# Fitting a minibinder to a bacterial immunity protein

A tryptophan lies on a strand of our target, offering its broad ring in a site rich in arginines. What should a binder place against such a surface? The target is immunity protein 50 of a polymorphic toxin system from Planococcaceae.

Target sequence: MKEVIIKETDKLKGLKLRTAGRAANLFWLGFGEIIPITRRGETEEAPEFALHIQCAWRLSANFKIVVASQDLFVPRSDWAEDDEEFEWDIPGNNRFDERITDFLKVAAGTLFITEVQVDSLGGLKILMSNSFVLEVFPDSSEEWEFWRFFNRQQNSPHFVVSVNGVEYV

Our starting minibinder, 68 residues long: MKKSKMAKMSKGERKEVEEKLDKISERIASKMFPRYENISGYTESELKHIYKHIKRMVKVILKKEFGL

Backbone model:
Amino acid sequence: MKEVIIKETDKLKGLKLRTAGRAANLFWLGFGEIIPITRRGETEEAPEFALHIQCAWRLSANFKIVVASQDLFVPRSDWAEDDEEFEWDIPGNNRFDERITDFLKVAAGTLFITEVQVDSLGGLKILMSNSFVLEVFPDSSEEWEFWRFFNRQQNSPHFVVSVNGVEYV
Amino acid sequence: MKKSKMAKMSKGERKEVEEKLDKISERIASKMFPRYENISGYTESELKHIYKHIKRMVKVILKKEFGL
Repeated sequence: MKEVIIKETDKLKGLKLRTAGRAANLFWLGFGEIIPITRRGETEEAPEFALHIQCAWRLSANFKIVVASQDLFVPRSDWAEDDEEFEWDIPGNNRFDERITDFLKVAAGTLFITEVQVDSLGGLKILMSNSFVLEVFPDSSEEWEFWRFFNRQQNSPHFVVSVNGVEYV
Repeated sequence: MKKSKMAKMSKGERKEVEEKLDKISERIASKMFPRYENISGYTESELKHIYKHIKRMVKVILKKEFGL
């Protein structure tokens, strides 16, 4: 498992970070060159590589946490606490949405990956320029997909890491 | 350790509960997905993957909330 993950994630070395965001609690990032893709009959642009994370993760710089997976469930810094109920899934309400926006202002098209470290359990430590580090923590013993990595080039399979090991889908 | 209500059920009761959870999860996921379906730069297959993730996430949350 570890050797296959090392071989796949080595493709990240030297790539620029382009985009990042979420869909519900799935954290996604785009790396590499911008390429054309087809969506609903229309041509759009996207980064050539994608990483989708569905487990615990942490983004840090200079020994401080910039944003992490639990920040999705924390209100943004200027949240009014009176009688309004916090709904984390509404875009812009949570600490993750706030901090990922700030991160991208300085990082998109600027940061590049310098090294990827892999552990025996599918964990990742992705080192980037300017002392940024993304860490991915497989955090379930039950059936769950932790992360997947794929190239958006035609017919390329997704490399998937789950509780059951690795597979291409 | 707190045992789930599922551990106390028969095989038939567990199947019925799982089917109800799947239907509720589908309903909630279909209402959440429009918030994300216009994410720029993703293919239709990637959007299908995201939808499946949302549905699974909702099911996990429901199980925790009801002790299942």

Every structure and outcome here is a prediction, with no measured affinity behind it.

The binder's first helix reaches the target's Ala23, Ala24 and Asp89. A connecting loop covers the tryptophan, Trp28, and the second helix runs past the target's Phe150, Arg148 and Trp144. Each round makes swaps in the current lead, the best binder so far.

## Round 1

Does Leu68Ile, at the binder's tail, matter? The ranking hardly moves, and we keep the starting design. Neither side chain makes steady contact with the target.

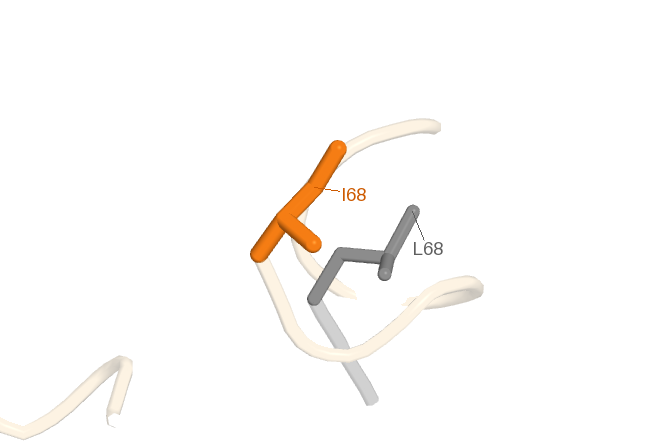
Leu68Ile, with the old side chain gray and the new orange; target residues, blue in close-ups, are too distant to appear. Dashes in these pictures mark polar contacts in a single prediction; the text follows the consensus of the predictions, so the two can differ.

## Round 2

What follows from Glu37Asp in the loop and Arg56Pro in the second helix? The pair ranks lower and is dropped. Glu37's backbone hydrogen-bonded to target Arg39, and Arg56 lay against target Trp144; the variant cannot be placed reliably. Proline may disrupt the helix, though neither swap is tested alone.

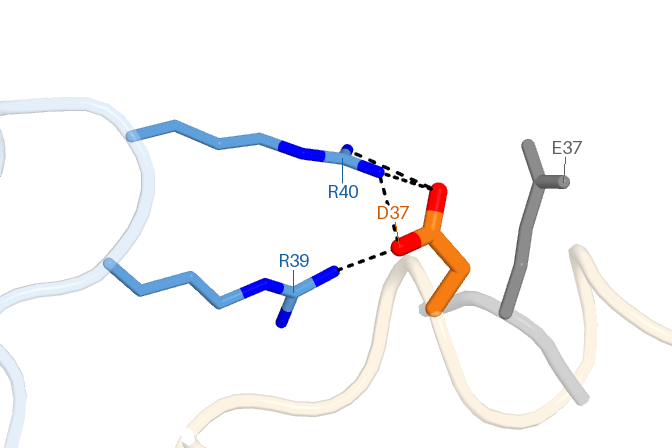
Glu37Asp beside target Arg39 and Arg40.

## Round 3

What if Leu47Asp puts a charge in the second helix? It is predicted to improve binding, and becomes the current lead. Leucine only grazed the target's Arg39 and Arg40, whereas aspartate forms salt bridges with both. Binder Glu37 also replaces Glu44 as a partner of Arg40. Complementary charge is the likely benefit.

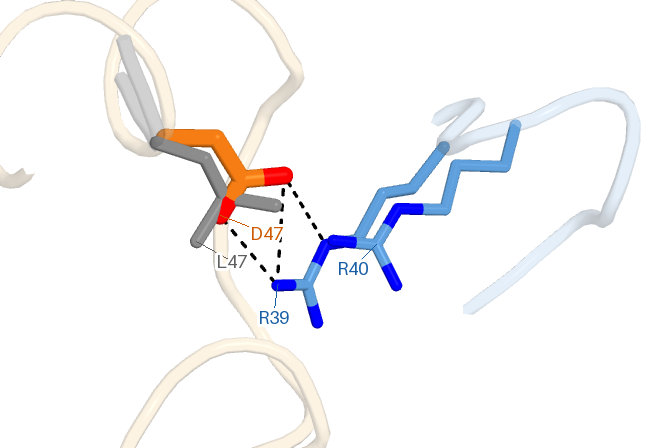
Leu47Asp beside target Arg39 and Arg40.

## Round 4

How do Glu46Asp and Met57Phe fare on that same helix? The predicted effect is negative. The shorter acid keeps its salt bridge to target Arg152 but loses the hydrogen bond to His52. Phenylalanine extends methionine's packing from target Ala24 and Asn25 to Phe73 and Trp88, while binder Tyr42 leaves target Trp28. The extra bulk may displace the binder.

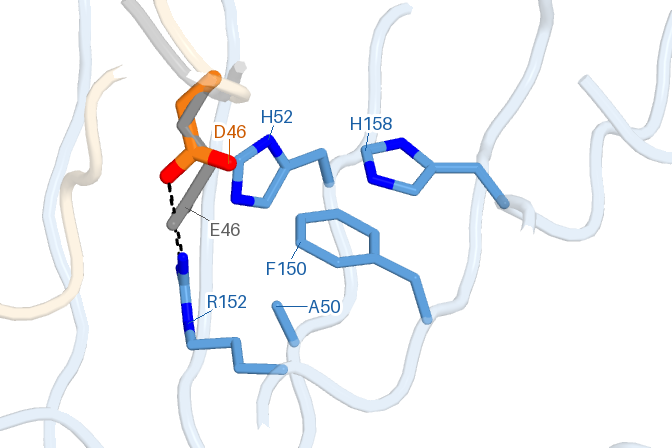
Glu46Asp with target His52, Phe150 and Arg152.

## Round 5

And the loop swaps Tyr42His and Thr43Ile? Together they rank far lower. Histidine still touches target Trp28, but lacks tyrosine's hydrogen bond to it and its packing against Arg39. Isoleucine retains target Ile37 and gives up Arg152. Binder Glu46 also loses its hydrogen bond to target His52, suggesting that the disturbance spreads.

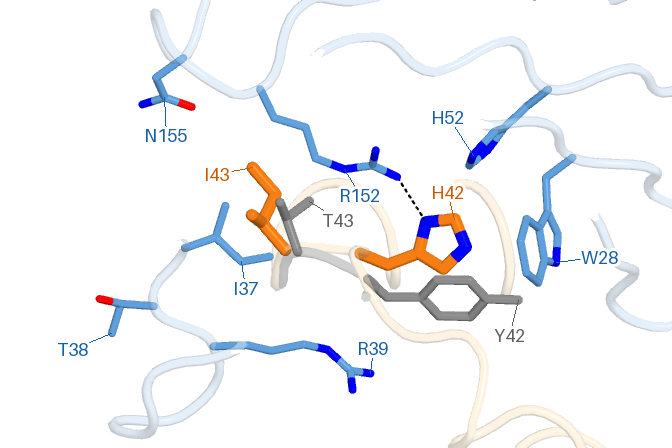
Tyr42His and Thr43Ile among target Trp28, Ile37, Arg39 and Arg152.

## Round 6

What would you expect from Gly41Pro with Ile61Gln? The predicted effect is neutral, so the current lead stays. In the loop, proline trades glycine's backbone hydrogen bonds to target Glu44 and Arg152 for packing against Ala46. Binder position 61 has no lasting target partner either way.

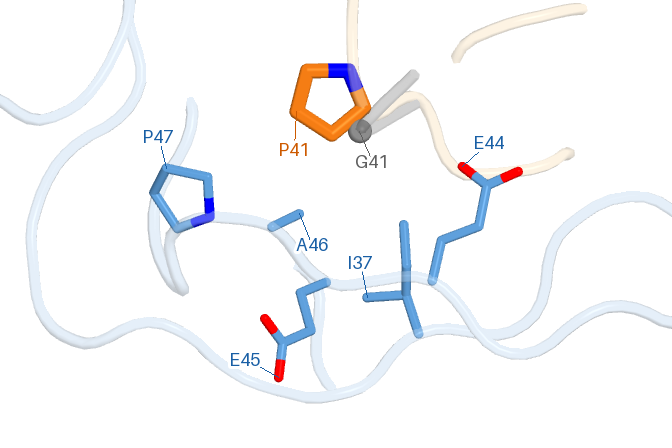
Gly41Pro near target Glu44 and Ala46.

## Round 7

Suppose we try Glu46Phe and Asp47Lys? They are predicted to impair binding severely, and no dependable complex emerges. The old acids paired with the target's Arg152, Arg39 and Arg40. Removing both and adding a positive charge probably turns attraction into repulsion.

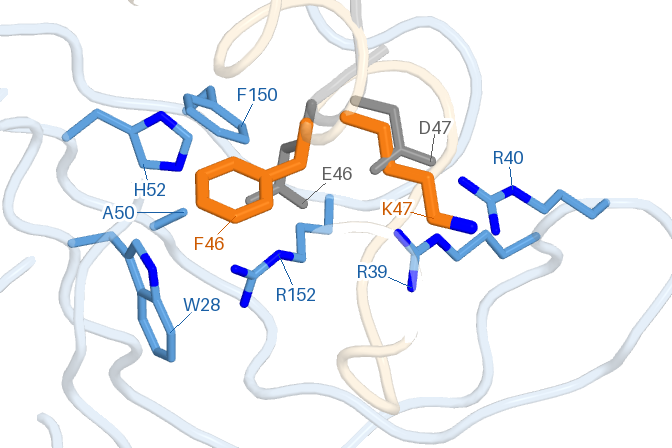
Glu46Phe and Asp47Lys, overlaid on the earlier pose, near target Arg39, Arg40 and Arg152.

## Round 8

How does Tyr42His do alongside His49Ser? This pair ranks higher, and both swaps carry forward. His42 rests on target Trp28 and gains a backbone hydrogen bond to Arg39. In the second helix, His49 hydrogen-bonded to target His52, Gln54, Glu145 and Arg148; serine keeps only Arg148. Binder Asp47 also loses its bridge to target Arg40. The contacts do not readily explain the gain, though serine might relieve crowding.

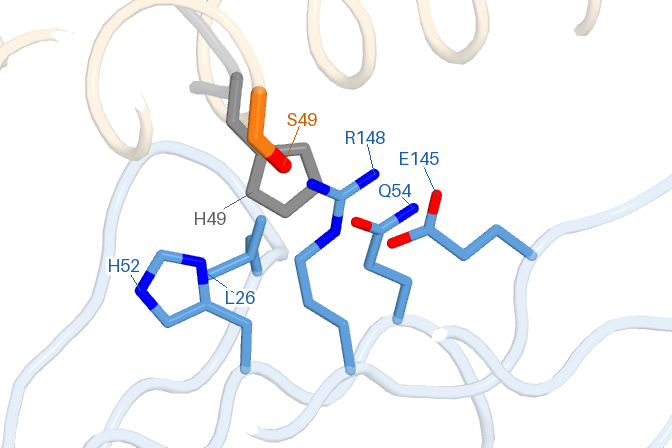
His49Ser facing target His52, Gln54, Glu145 and Arg148.

## Round 9

Where do Arg35Ala and Glu46Met land? They rank far lower, with no trustworthy placement on the target. Arg35, in the first helix, formed a salt bridge with target Asp89, as Glu46 did with target Arg152. Neutral replacements can supply neither, a plausible reason for the fall.

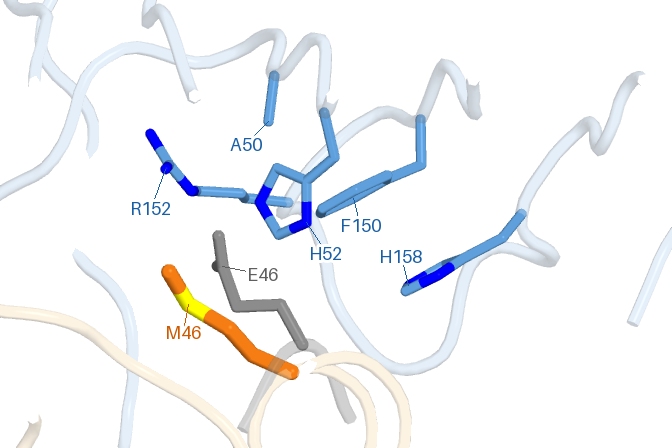
Glu46Met, overlaid on the earlier pose, near target His52, Phe150 and Arg152.

## Round 10

What about Glu46Val with Met57Ser? The predicted effect is strongly negative, and the binder's position becomes uncertain. Valine cannot reproduce the acid's polar contacts with target His52 and Arg152, while serine offers less surface than methionine to target Ala24 and Asn25. Either could contribute.

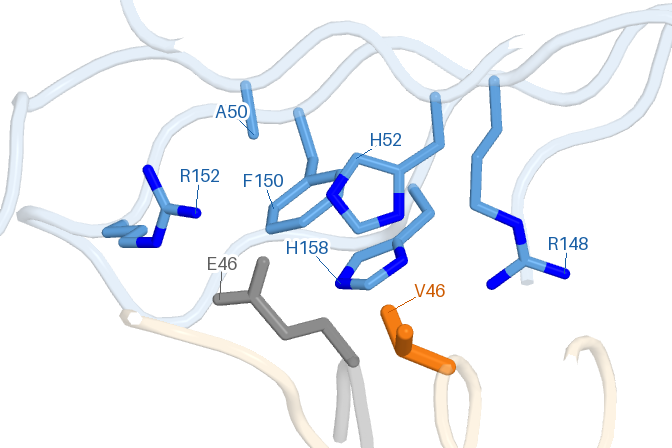
Glu46Val with target His52, Phe150 and Arg152.

## Round 11

What happens when Met57Ser accompanies Tyr36Glu instead? The design ranks lower. Tyr36, in the first helix, covered target Ala23 and Ala24 and hydrogen-bonded to Asp89; glutamate pairs with target Arg40. Ser57 hydrogen-bonds to target Asn25, while binder Ile39 slips off target Trp28. The new polar contacts apparently cannot repay the lost packing.

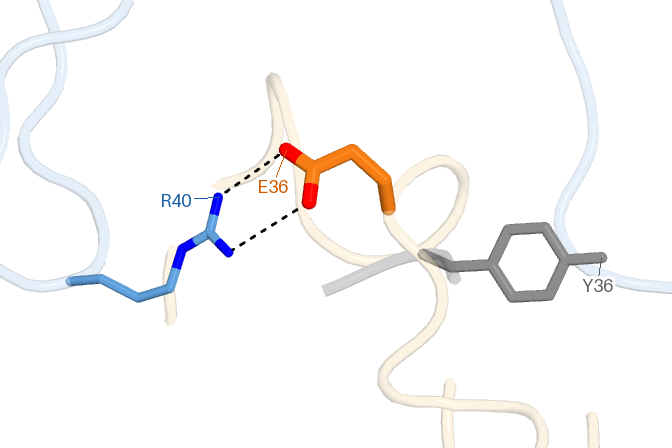
Tyr36Glu near target Arg40, with the old binder overlaid on the new pose.

## Round 12

Do Arg35Tyr and Glu44Leu help or hurt? They are predicted to impair binding greatly. Tyrosine forfeits the salt bridge to target Asp89 and finds no steady replacement. Binder position 44 only brushes the target before and after, although its acid may have favored the nearby arginines from a distance.

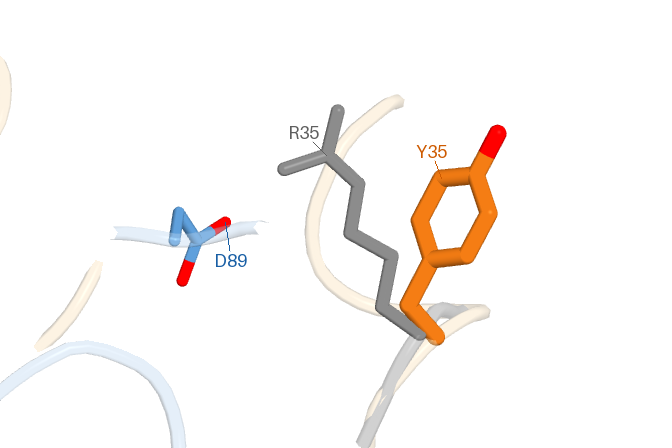
Arg35Tyr beside target Asp89.

## Round 13

What do the polar swaps Ile39Thr and Val60Gln bring? The ranking is about level, and neither is adopted. Threonine preserves the loop's contact with target Trp28 and adds a backbone hydrogen bond to Arg39. Glutamine, on the second helix, leans on target Trp144 as valine did. Both rings seem to tolerate a polar neighbor.

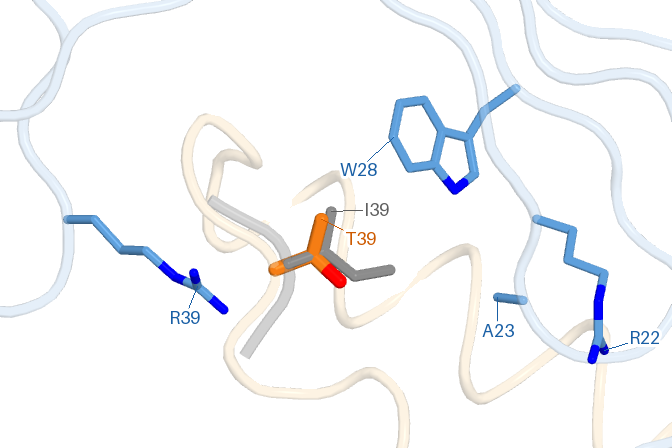
Ile39Thr near target Trp28 and Arg39.

## Round 14

How would you call Arg35Ile with His42Phe? The predicted effect is negative. Phenylalanine reproduces histidine's contacts with target Trp28 and Arg39, but isoleucine abandons target Asp89. That missing salt bridge is a suspect, though the pairing prevents a firm verdict.

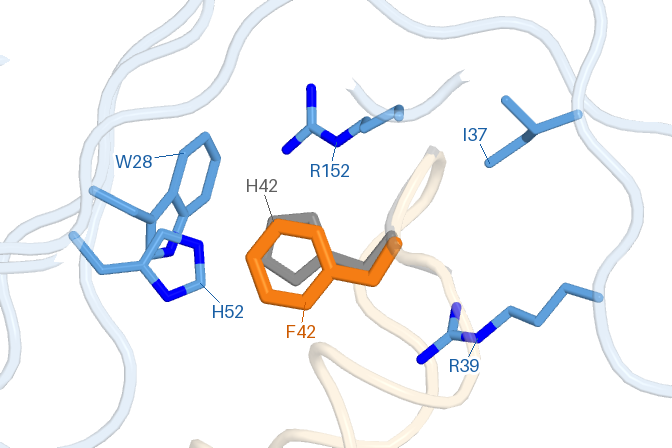
His42Phe among target Trp28, Arg39 and His52.

## Round 15

And His42Phe with Met57Phe? This design also ranks lower. Position 42 keeps its partners, and Phe57 adds target Trp88, while binder Ser49 stops packing against target Arg148. Each swap has already appeared in a losing pair, and these contacts cannot tell us which is responsible.

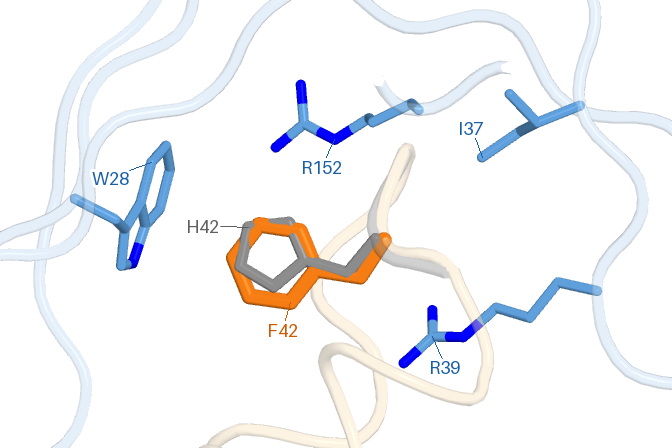
His42Phe among target Trp28, Ile37 and Arg39.

## Round 16

What comes of combining Glu46Asp and Val60Gln? They are predicted to improve binding, and both enter the current lead. Asp46 keeps glutamate's contacts with target Phe150, Arg152 and His52, including the hydrogen bond lost in round 4. Gln60 stays against target Trp144, and binder Ser49 gains a hydrogen bond to His52. Neither swap won in its earlier pairing, so their value seems to depend on the surrounding sequence.

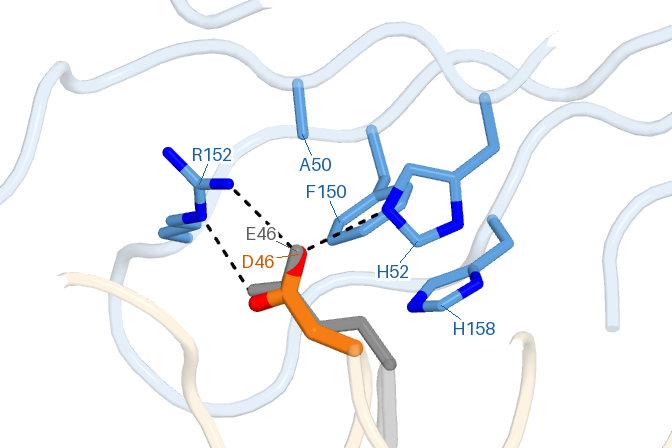
Glu46Asp with target His52, Phe150 and Arg152.

## Round 17

What if we shrink side chains with Tyr36Thr and Asn38Gly? The variant ranks lower. Threonine exchanges tyrosine's contacts with target Ala23, Ala24 and Asp89 for a backbone hydrogen bond to Arg40. Glycine scarcely reaches target Arg39, where asparagine packed. As in round 11, binder Ile39 leaves target Trp28, suggesting that Tyr36 helps seat the loop.

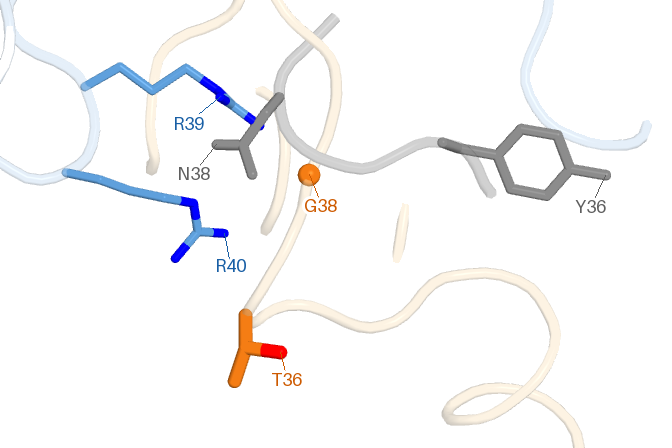
Tyr36Thr and Asn38Gly near target Arg39 and Arg40, with the old binder overlaid on the new pose.

## Round 18

Which way do Gly41Pro and Asp47Leu move us? The predicted effect is negative. Proline loses the backbone hydrogen bond to target Glu44, despite gaining one to Arg152 and touching Thr19, Trp28, Ala46 and Pro47. Asp47 has no steady partner in the current lead, and leucine merely skims target Arg39, so any cost there may reflect longer-range attraction.

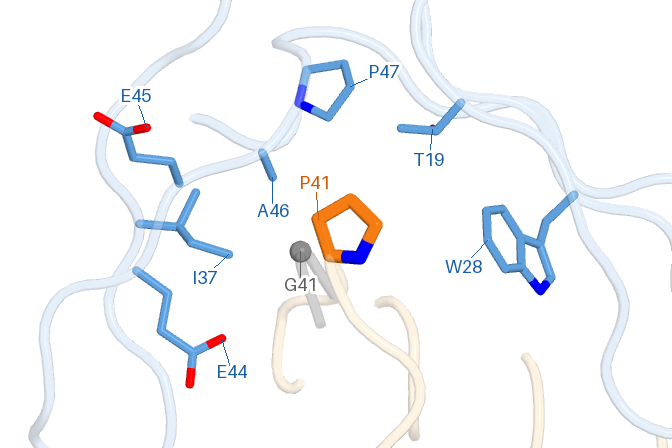
Gly41Pro among target Thr19, Trp28, Glu44 and Ala46.

## Round 19

What does Gly41Pro do alone? It is predicted to impair binding, and is dropped. The hydrogen bond to target Glu44 disappears, leaving only glancing contacts. Proline's rigidity and missing amide hydrogen may be responsible, though round 6 shows no net penalty in a different sequence.

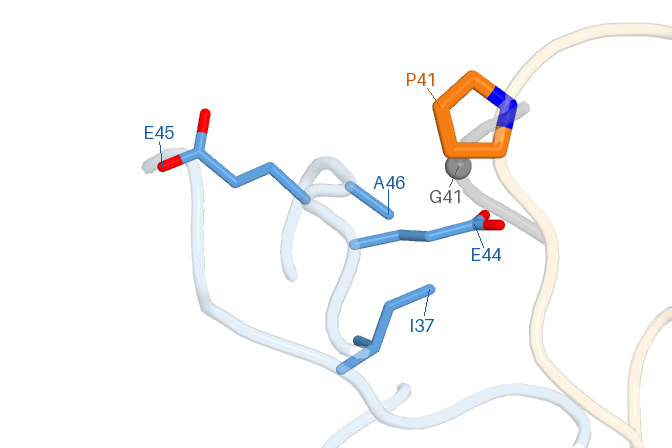
Gly41Pro near target Glu44, Glu45 and Ala46.

## What does this target want?

The best design comes from round 16 and ranks far higher than the start, with a confidently predicted interface. It carries Tyr42His, Glu46Asp, Leu47Asp, His49Ser and Val60Gln.

Final sequence: MKKSKMAKMSKGERKEVEEKLDKISERIASKMFPRYENISGHTESDDKSIYKHIKRMVKQILKKEFGL

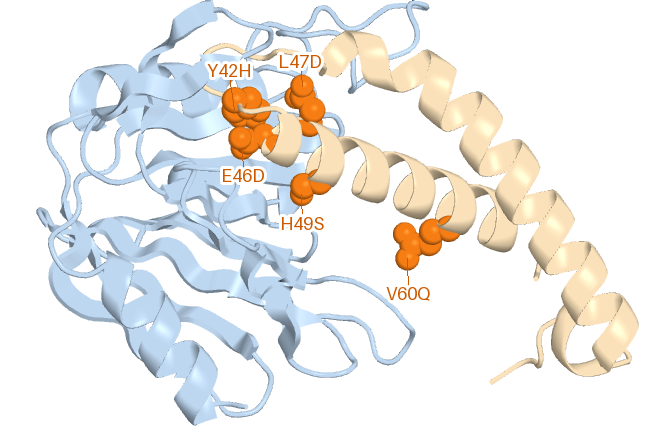
The final complex, with the target pale blue, the binder pale orange and changed side chains as orange spheres.

The predictions favor matched charges: an acid at binder position 46 for target His52 and Arg152, and arginine at 35 for target Asp89. Every design lacking either ranks lower, though always with another swap present. Aspartate at 47 is the only gain isolated by a single swap, even though its salt bridges later fade.

They also favor keeping binder Tyr36 and Met57 around target Ala24, with flexible Gly41 in the loop. Against target Trp28, the best design uses Ile39 and His42, the latter favored in company with a small serine at 49. Valine or glutamine at 60 can cover target Trp144.

What the predictions discourage is removing those charges, shrinking Tyr36, or introducing proline at 41 or 56. Pairs containing phenylalanine at 42 or 57 also rank lower, even when the ring touches more of the target.